The target is a carrier domain-containing protein from Bacillota.

Target sequence: MQDLLQELESHIRTRYEIEEDDDDFTVDVHLFDYGYIDSIGATALIAHIEKTYGIAVTNQDLMLYPMNTVREIATFIHTKKGA

Starting nanobody, numbered sequentially along the chain: QVQLVESGGGLVQAGGSLRLSCAASGLTFSDYEMAWFRRAPGKEREFVAAIMAIIEWSYYADSVKGRFTISRDHAKNTVSLQMNSLRPEDTAVYYCAAVNVTSGRGRRLLDRVAYWGQGTRVTVSA

The structures and binding effects that follow may be plausible, but they are computed, not measured.

## Design 1: Arg108→Ser

We begin in the binder's CDR3 loop, with Arg108→Ser. The arginine lies against target Asp33 and Tyr34, forming a salt bridge with the aspartate and a hydrogen bond to its backbone. Predicted binding is far weaker. The model finds no convincing placement for the binder, probably because serine has neither the charge nor the reach. The starting nanobody remains our reference, the best design so far, and each design is built on the current reference and compared with it.

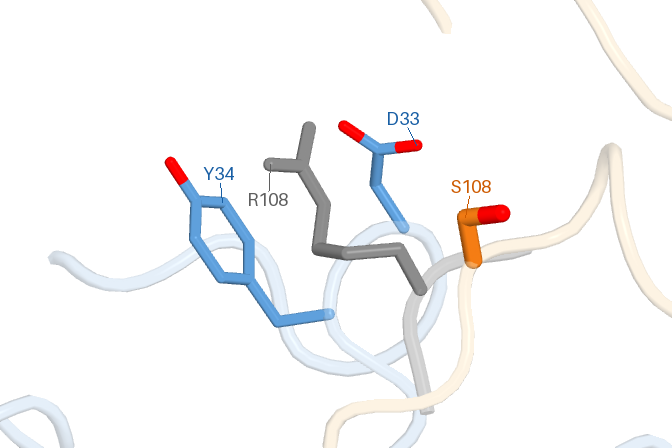
Arg108→Ser beside target Asp33 and Tyr34, with the old side chain gray, the new one orange and target residues blue. The close-ups each come from a single predicted structure, whose polar contacts are dashed; the text goes by what most predictions agree on, which may be fewer bonds.

## Design 2: Ser58→Pro

In CDR2, Ser58→Pro replaces a residue that only grazes target Leu62. This design is predicted to bind more tightly, and it becomes the reference. The proline rests against target Met63, and its nonpolar ring plausibly suits that neighbor while stiffening the loop. The gain comes even though binder Asp62 now sits near the like charge of target Glu72.

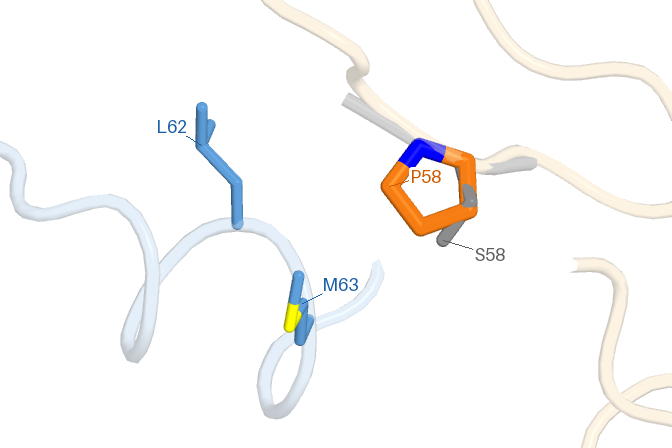
Ser58→Pro with target Leu62 and Met63.

## Design 3: Arg105→Tyr

Back in CDR3, consider Arg105→Tyr. The arginine contacts target Tyr16, Tyr36 and Asp38, and hydrogen-bonds to the backbone of Tyr16. The edit is predicted to weaken binding. Tyrosine keeps the Tyr36 contact and makes a backbone hydrogen bond with target Gly35, but lets go of Tyr16 and Asp38. A rigid, neutral ring seems a poor substitute for a flexible, positive side chain here.

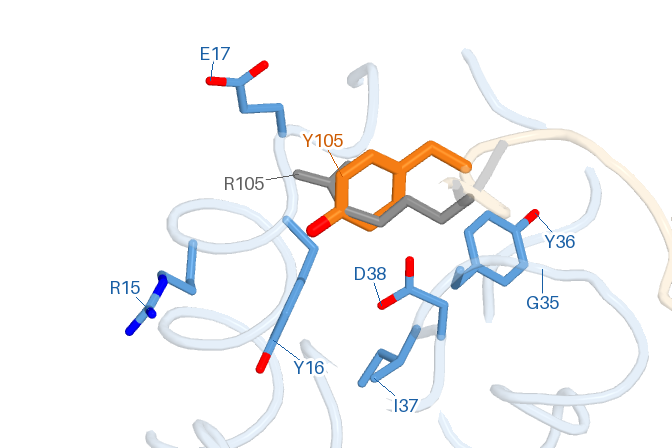
Arg105→Tyr among target residues including Tyr16, Gly35, Tyr36 and Asp38.

## Design 4: Ala53→Gln

Ala53→Gln puts a longer, polar side chain in CDR2, where alanine just brushes target Ser39. The result is a poorer predicted binder. Glutamine finds no lasting partner on the target, so the loop may be accommodating extra bulk for nothing in return.

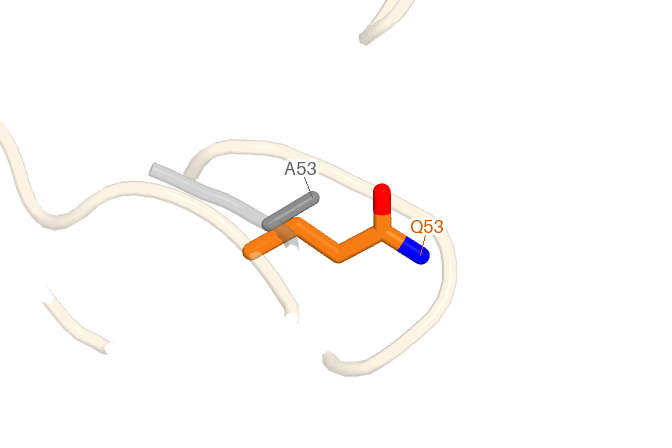
Ala53→Gln, with no target residue near enough to be drawn.

## Design 5: Gly104→Leu

Gly104→Leu adds a side chain to a CDR3 position in faint contact with target Asp38. By the model, this design is less likely to bind. Leucine makes no consistent contact with the target, and its neighbor, binder Arg105, loses the hydrogen bond to target Tyr16. Glycine may allow a backbone shape that positions that arginine.

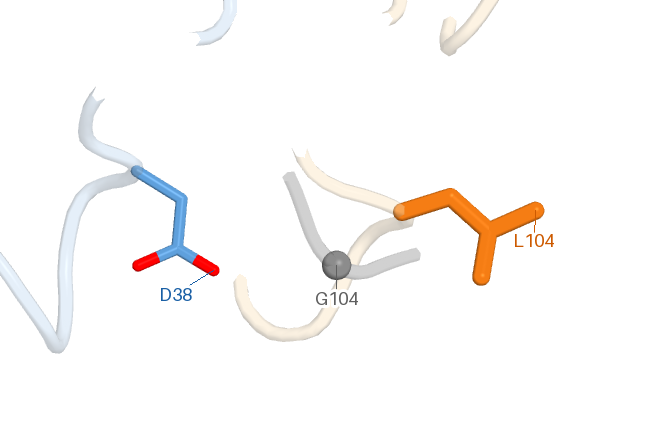
Gly104→Leu next to target Asp38.

## Design 6: Tyr59→Met

Now take Tyr59→Met in CDR2, where the tyrosine leans on target His30 and Phe32. Predicted binding is weaker. Methionine touches target Phe32 and Asn68 but leaves His30.

Contacts shift elsewhere too. Binder Glu33 and Leu109 pick up target Phe32, and binder Phe47 picks up His30, while binder Trp57 loses Phe32 and binder Arg105 loses target Tyr36. Apparently this rearrangement cannot replace an aromatic ring seated against two other rings.

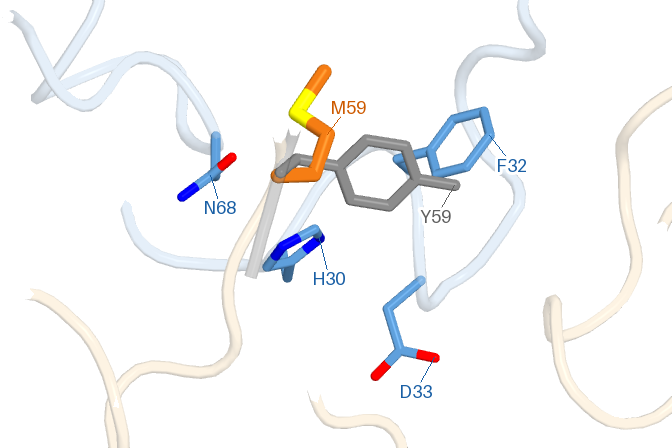
Tyr59→Met with target His30, Phe32, Asp33 and Asn68.

## Design 7: Arg105→Lys

Arg105→Lys swaps one positive side chain for another at the CDR3 position that meets target Tyr16, Tyr36 and Asp38. The design is predicted to bind more weakly. Lysine preserves the hydrogen bond to the Tyr16 backbone but loses the packing against those residues. Charge alone appears insufficient, and arginine's broad, flat tip probably supplies useful surface as well.

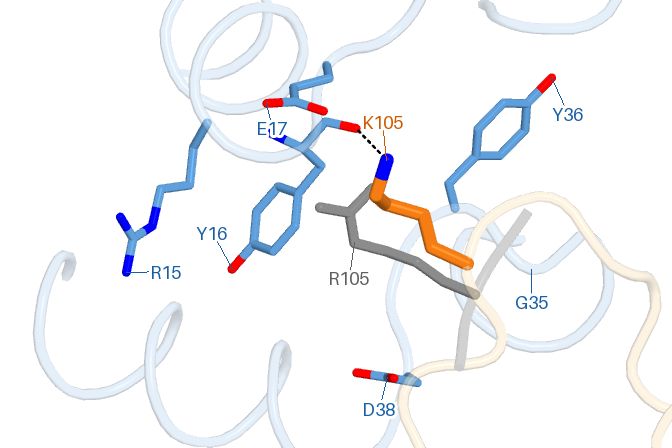
Arg105→Lys among target residues including Tyr16, Glu17, Tyr36 and Asp38.

## Design 8: Arg112→Ile

Further along CDR3 comes Arg112→Ile. This arginine has only glancing contact with target Phe32, Gly35 and Asp38. The model makes the design far less likely to bind, and it yields no reliable bound arrangement. Such light contacts don't explain so large an effect. The arginine may complement the target's nearby negative charge or support the shape of its own loop.

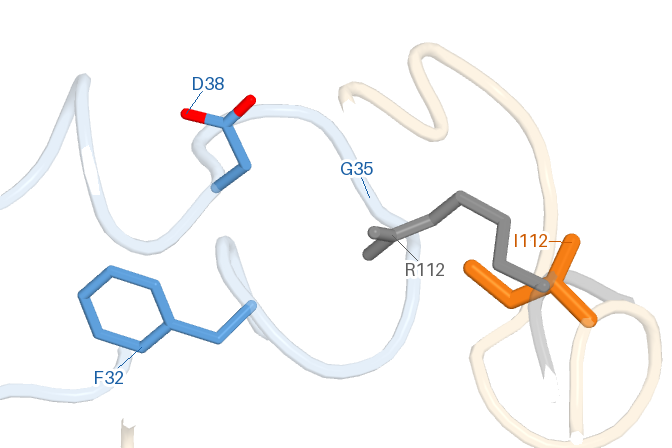
Arg112→Ile with target Phe32, Gly35 and Asp38.

## Design 9: Arg112→Thr

At the same position, Arg112→Thr puts a small polar residue where arginine skims target Phe32, Gly35 and Asp38. Predicted binding is weaker than for the reference. Threonine holds no stable contact with the target. Both replacements remove a positive charge, and the milder loss here may mean the site tolerates a polar group better than a greasy one.

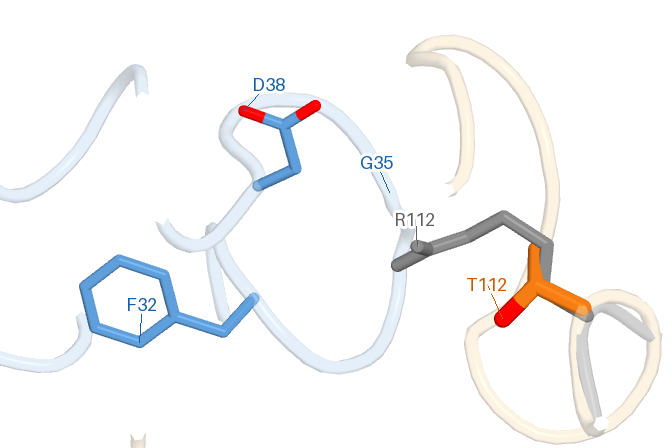
Arg112→Thr with target Phe32, Gly35 and Asp38.

## Design 10: Tyr59→Ile

Tyr59→Ile trades the CDR2 ring that meets target His30 and Phe32 for a branched hydrocarbon. This gives a poorer predicted binder. Isoleucine reaches only Phe32. Meanwhile binder Val101 gains contact with target Ser39, and binder Met52 loses target Ala42. Like methionine, isoleucine misses His30, which suggests that the tyrosine's shape matters beyond its hydrophobicity.

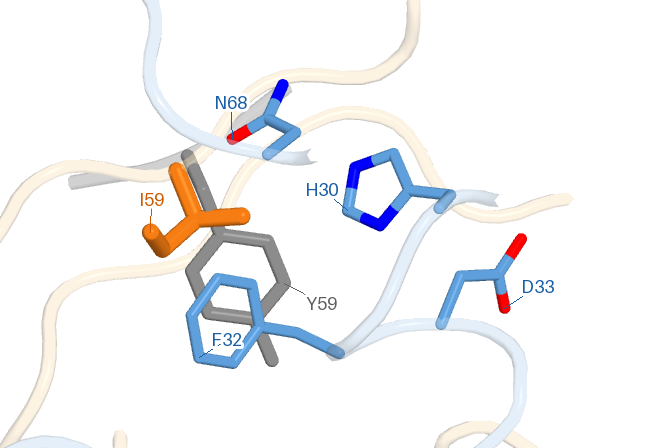
Tyr59→Ile with target His30, Phe32, Asp33 and Asn68.

## Design 11: Arg108→Thr

With Arg108→Thr we return to the CDR3 arginine that pairs with target Asp33 and lies against Tyr34. The design is predicted to bind far more weakly. As with serine, no dependable complex emerges. A short hydroxyl side chain presumably cannot stand in for the combined salt bridge, hydrogen bond and packing.

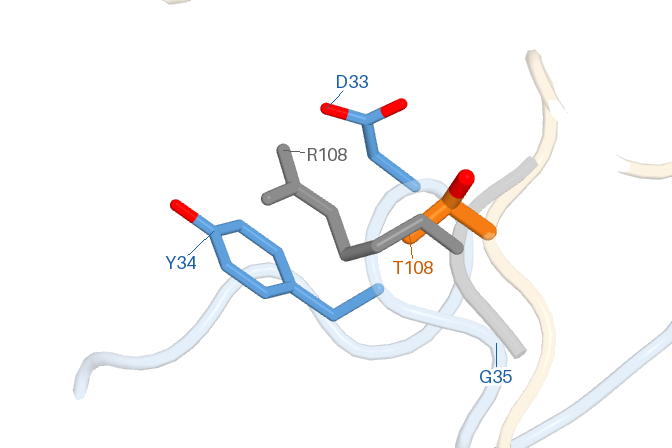
Arg108→Thr beside target Asp33, Tyr34 and Gly35.

## Design 12: Met52→Thr

Met52→Thr changes a CDR2 residue that sits among target Phe32, Ser39 and Ala42. The edit is predicted to weaken binding greatly. The model cannot place this binder with confidence, so we have no new contacts to inspect. Threonine is probably too short and too polar for this largely nonpolar patch.

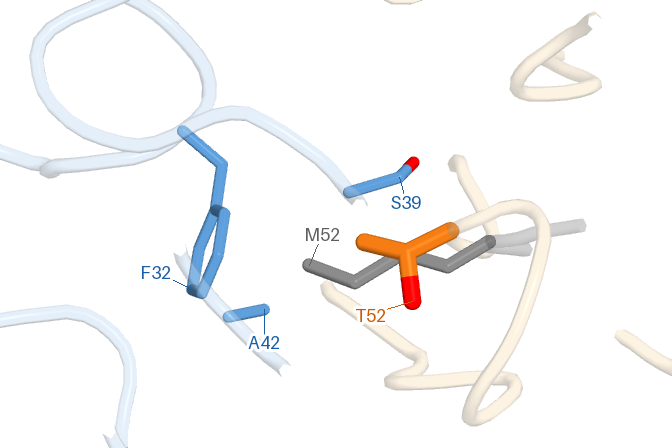
Met52→Thr with target Phe32, Ser39 and Ala42.

## Design 13: Leu109→Phe

Next is Leu109→Phe in CDR3. The leucine rests on target Asp33, and their backbones share a hydrogen bond. Predicted binding is much weaker. Yet phenylalanine retains both interactions, so the contacts don't account for the result. One possibility is that the larger ring fits badly within the binder's own loop.

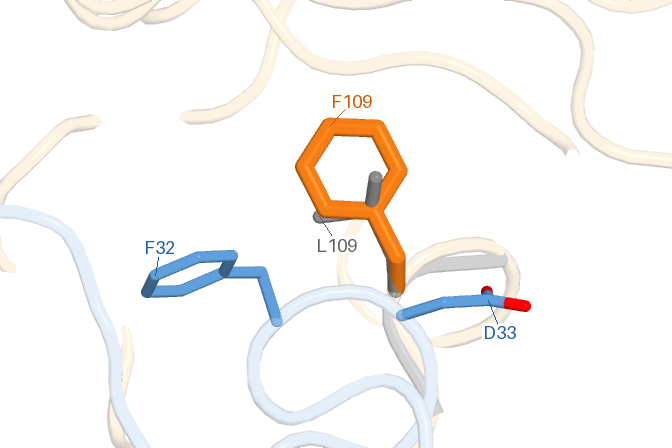
Leu109→Phe beside target Phe32 and Asp33.

## Design 14: Ala53→Leu

Ala53→Leu brings a larger hydrophobic group to the CDR2 position that lightly touches target Ser39. The design is less likely to bind, by the model. Leucine manages only the same marginal contact. Taken with glutamine, this suggests that the position prefers a small residue, whatever the polarity of the alternative.

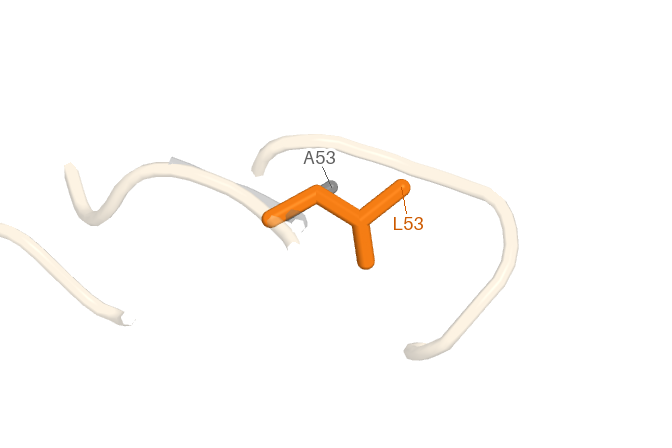
Ala53→Leu, with no target residue close enough to appear.

## Design 15: Glu56→Pro

Glu56→Pro replaces a CDR2 glutamate that has no regular partner on the target. Predicted binding is stronger, and this becomes the reference, carrying both Pro56 and Pro58. The new proline settles against target Asn59. It may also steady the loop, and removing a negative charge could help against an acidic target, though this edit cannot separate those effects.

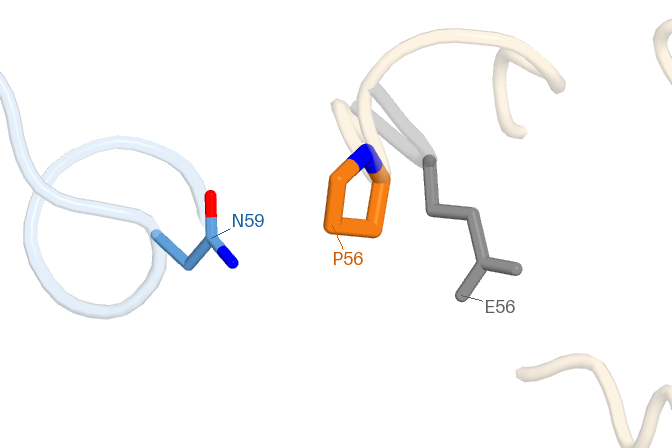
Glu56→Pro next to target Asn59.

## Design 16: Ile54→Trp

Staying in CDR2, we have Ile54→Trp. The isoleucine fits against Ile40 and Thr43 on a target helix. The result is a much poorer predicted binder. Tryptophan keeps only Ile40, and over in CDR3, binder Arg105 loses its hydrogen bond to target Tyr16 and its contacts with Tyr36 and Asp38. The bulky ring may shift the binder enough to disturb the other loop.

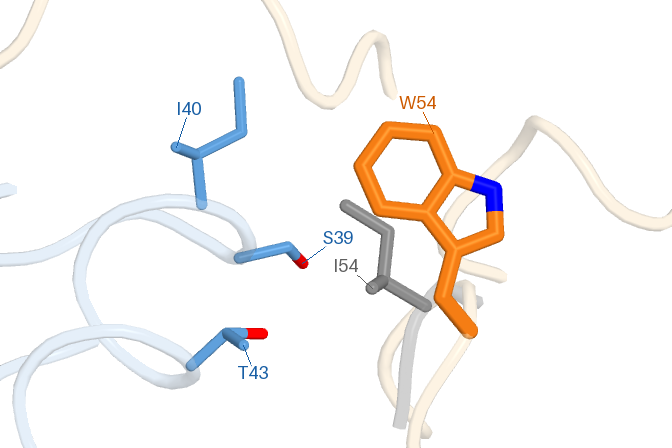
Ile54→Trp with target Ser39, Ile40 and Thr43.

## Design 17: Glu33→Asp

Glu33→Asp shortens an acidic side chain in the binder's CDR1. The glutamate hydrogen-bonds to target Ser39 in the starting design, but in the current reference it hardly meets that serine. The edit is predicted to strengthen binding, and it joins the two prolines in the reference. Aspartate makes the hydrogen bond to Ser39, probably because the shorter, less flexible chain holds its carboxylate in a better position.

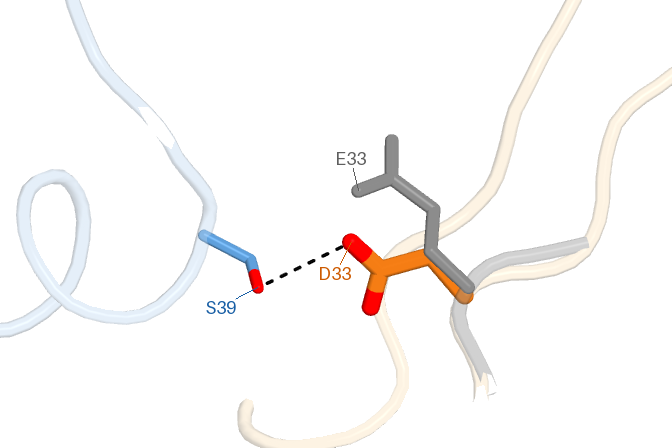
Binder Glu33→Asp next to target Ser39.

## Design 18: Arg107→Gly

Arg107→Gly removes a CDR3 side chain from a position at the fringe of target Tyr34 and Gly35. This design is predicted to bind much more weakly. Glycine still grazes both, along with target Asp33, so the contacts offer little explanation. Added flexibility might unsettle binder Gly106 and Arg108 on either side, or the lost positive charge might matter.

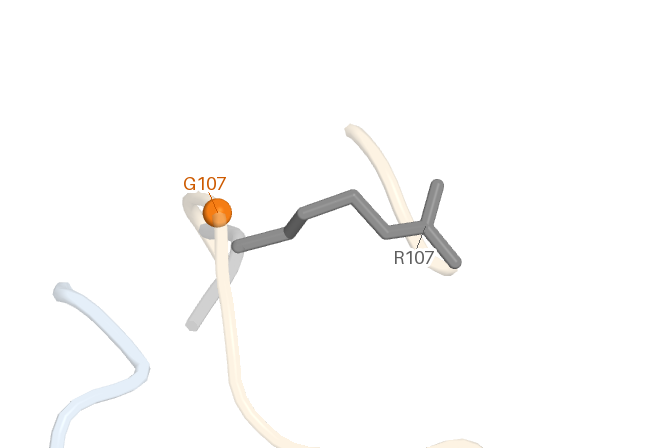
Arg107→Gly, with no target residue near enough to be shown.

## Design 19: Met52→Gln

Met52→Gln places an amide of similar length where the CDR2 methionine meets target Phe32, Ser39 and Ala42. By the model, the design is far less likely to bind. Glutamine retains only Ser39. Binder Ile55 and Pro58 gain contacts with target Ile46 and Leu62 respectively, but binder Tyr60 loses its backbone hydrogen bond to target Asn68. Together with threonine, this points to a need for nonpolar character that length alone cannot meet.

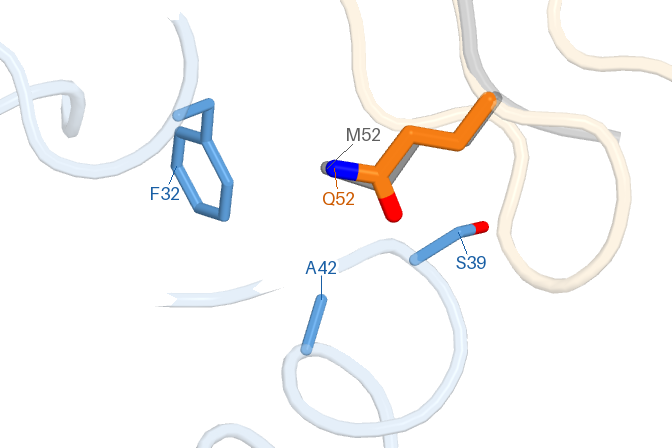
Met52→Gln with target Phe32, Ser39 and Ala42.

## What the predictions favor

The best overall is design 17, which combines Ser58→Pro, Glu56→Pro and Glu33→Asp. It is predicted to bind far more tightly than the starting nanobody, and its interface is modelled with confidence.

Final sequence: QVQLVESGGGLVQAGGSLRLSCAASGLTFSDYDMAWFRRAPGKEREFVAAIMAIIPWPYYADSVKGRFTISRDHAKNTVSLQMNSLRPEDTAVYYCAAVNVTSGRGRRLLDRVAYWGQGTRVTVSA

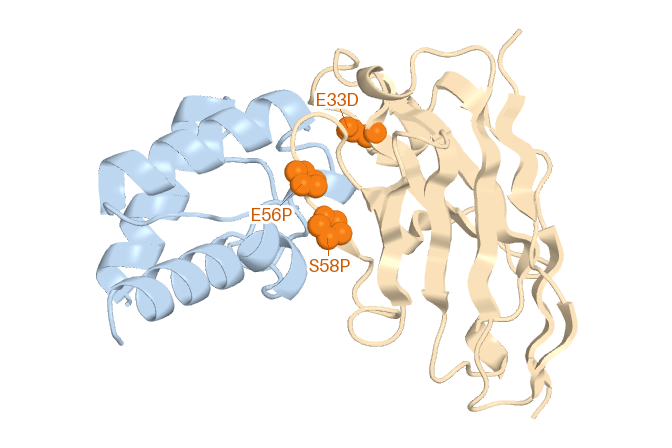
The whole final complex, with the target pale blue, the binder pale orange and side chains that differ from the start as orange spheres.

So what does this target want? In CDR2, the predictions favor well-fitted nonpolar and aromatic side chains. Binder Met52 and Trp57 cover target Phe32 and Ala42, with the tryptophan extending to Ile46, Leu62 and Met67. Binder Ile54 meets target Ile40 and Thr43, and binder Tyr59 spans target His30 and Phe32. The prolines at 56 and 58 add contacts with target Asn59 and Met63. In CDR1, a short acidic residue at 33 suits target Ser39.

In CDR3, the predictions favor arginine. Binder Arg108 pairs with target Asp33, while binder Arg105 holds the backbone of target Tyr16 and, in the final design, forms a salt bridge with Glu17. Binder Gly106 and Leu109 add backbone hydrogen bonds to target Gly35 and Asp33. The framework also makes contact through Phe47, Tyr60 and Lys65, the last pairing with target Glu72, though no edit tests these positions.

The predictions argue against polar residues at binder position 52, losing the ring at 59, and extra bulk at 53, 54, 104 or 109. They also favor keeping the arginines at 105, 107, 108 and 112, even where direct contact with the target is slight.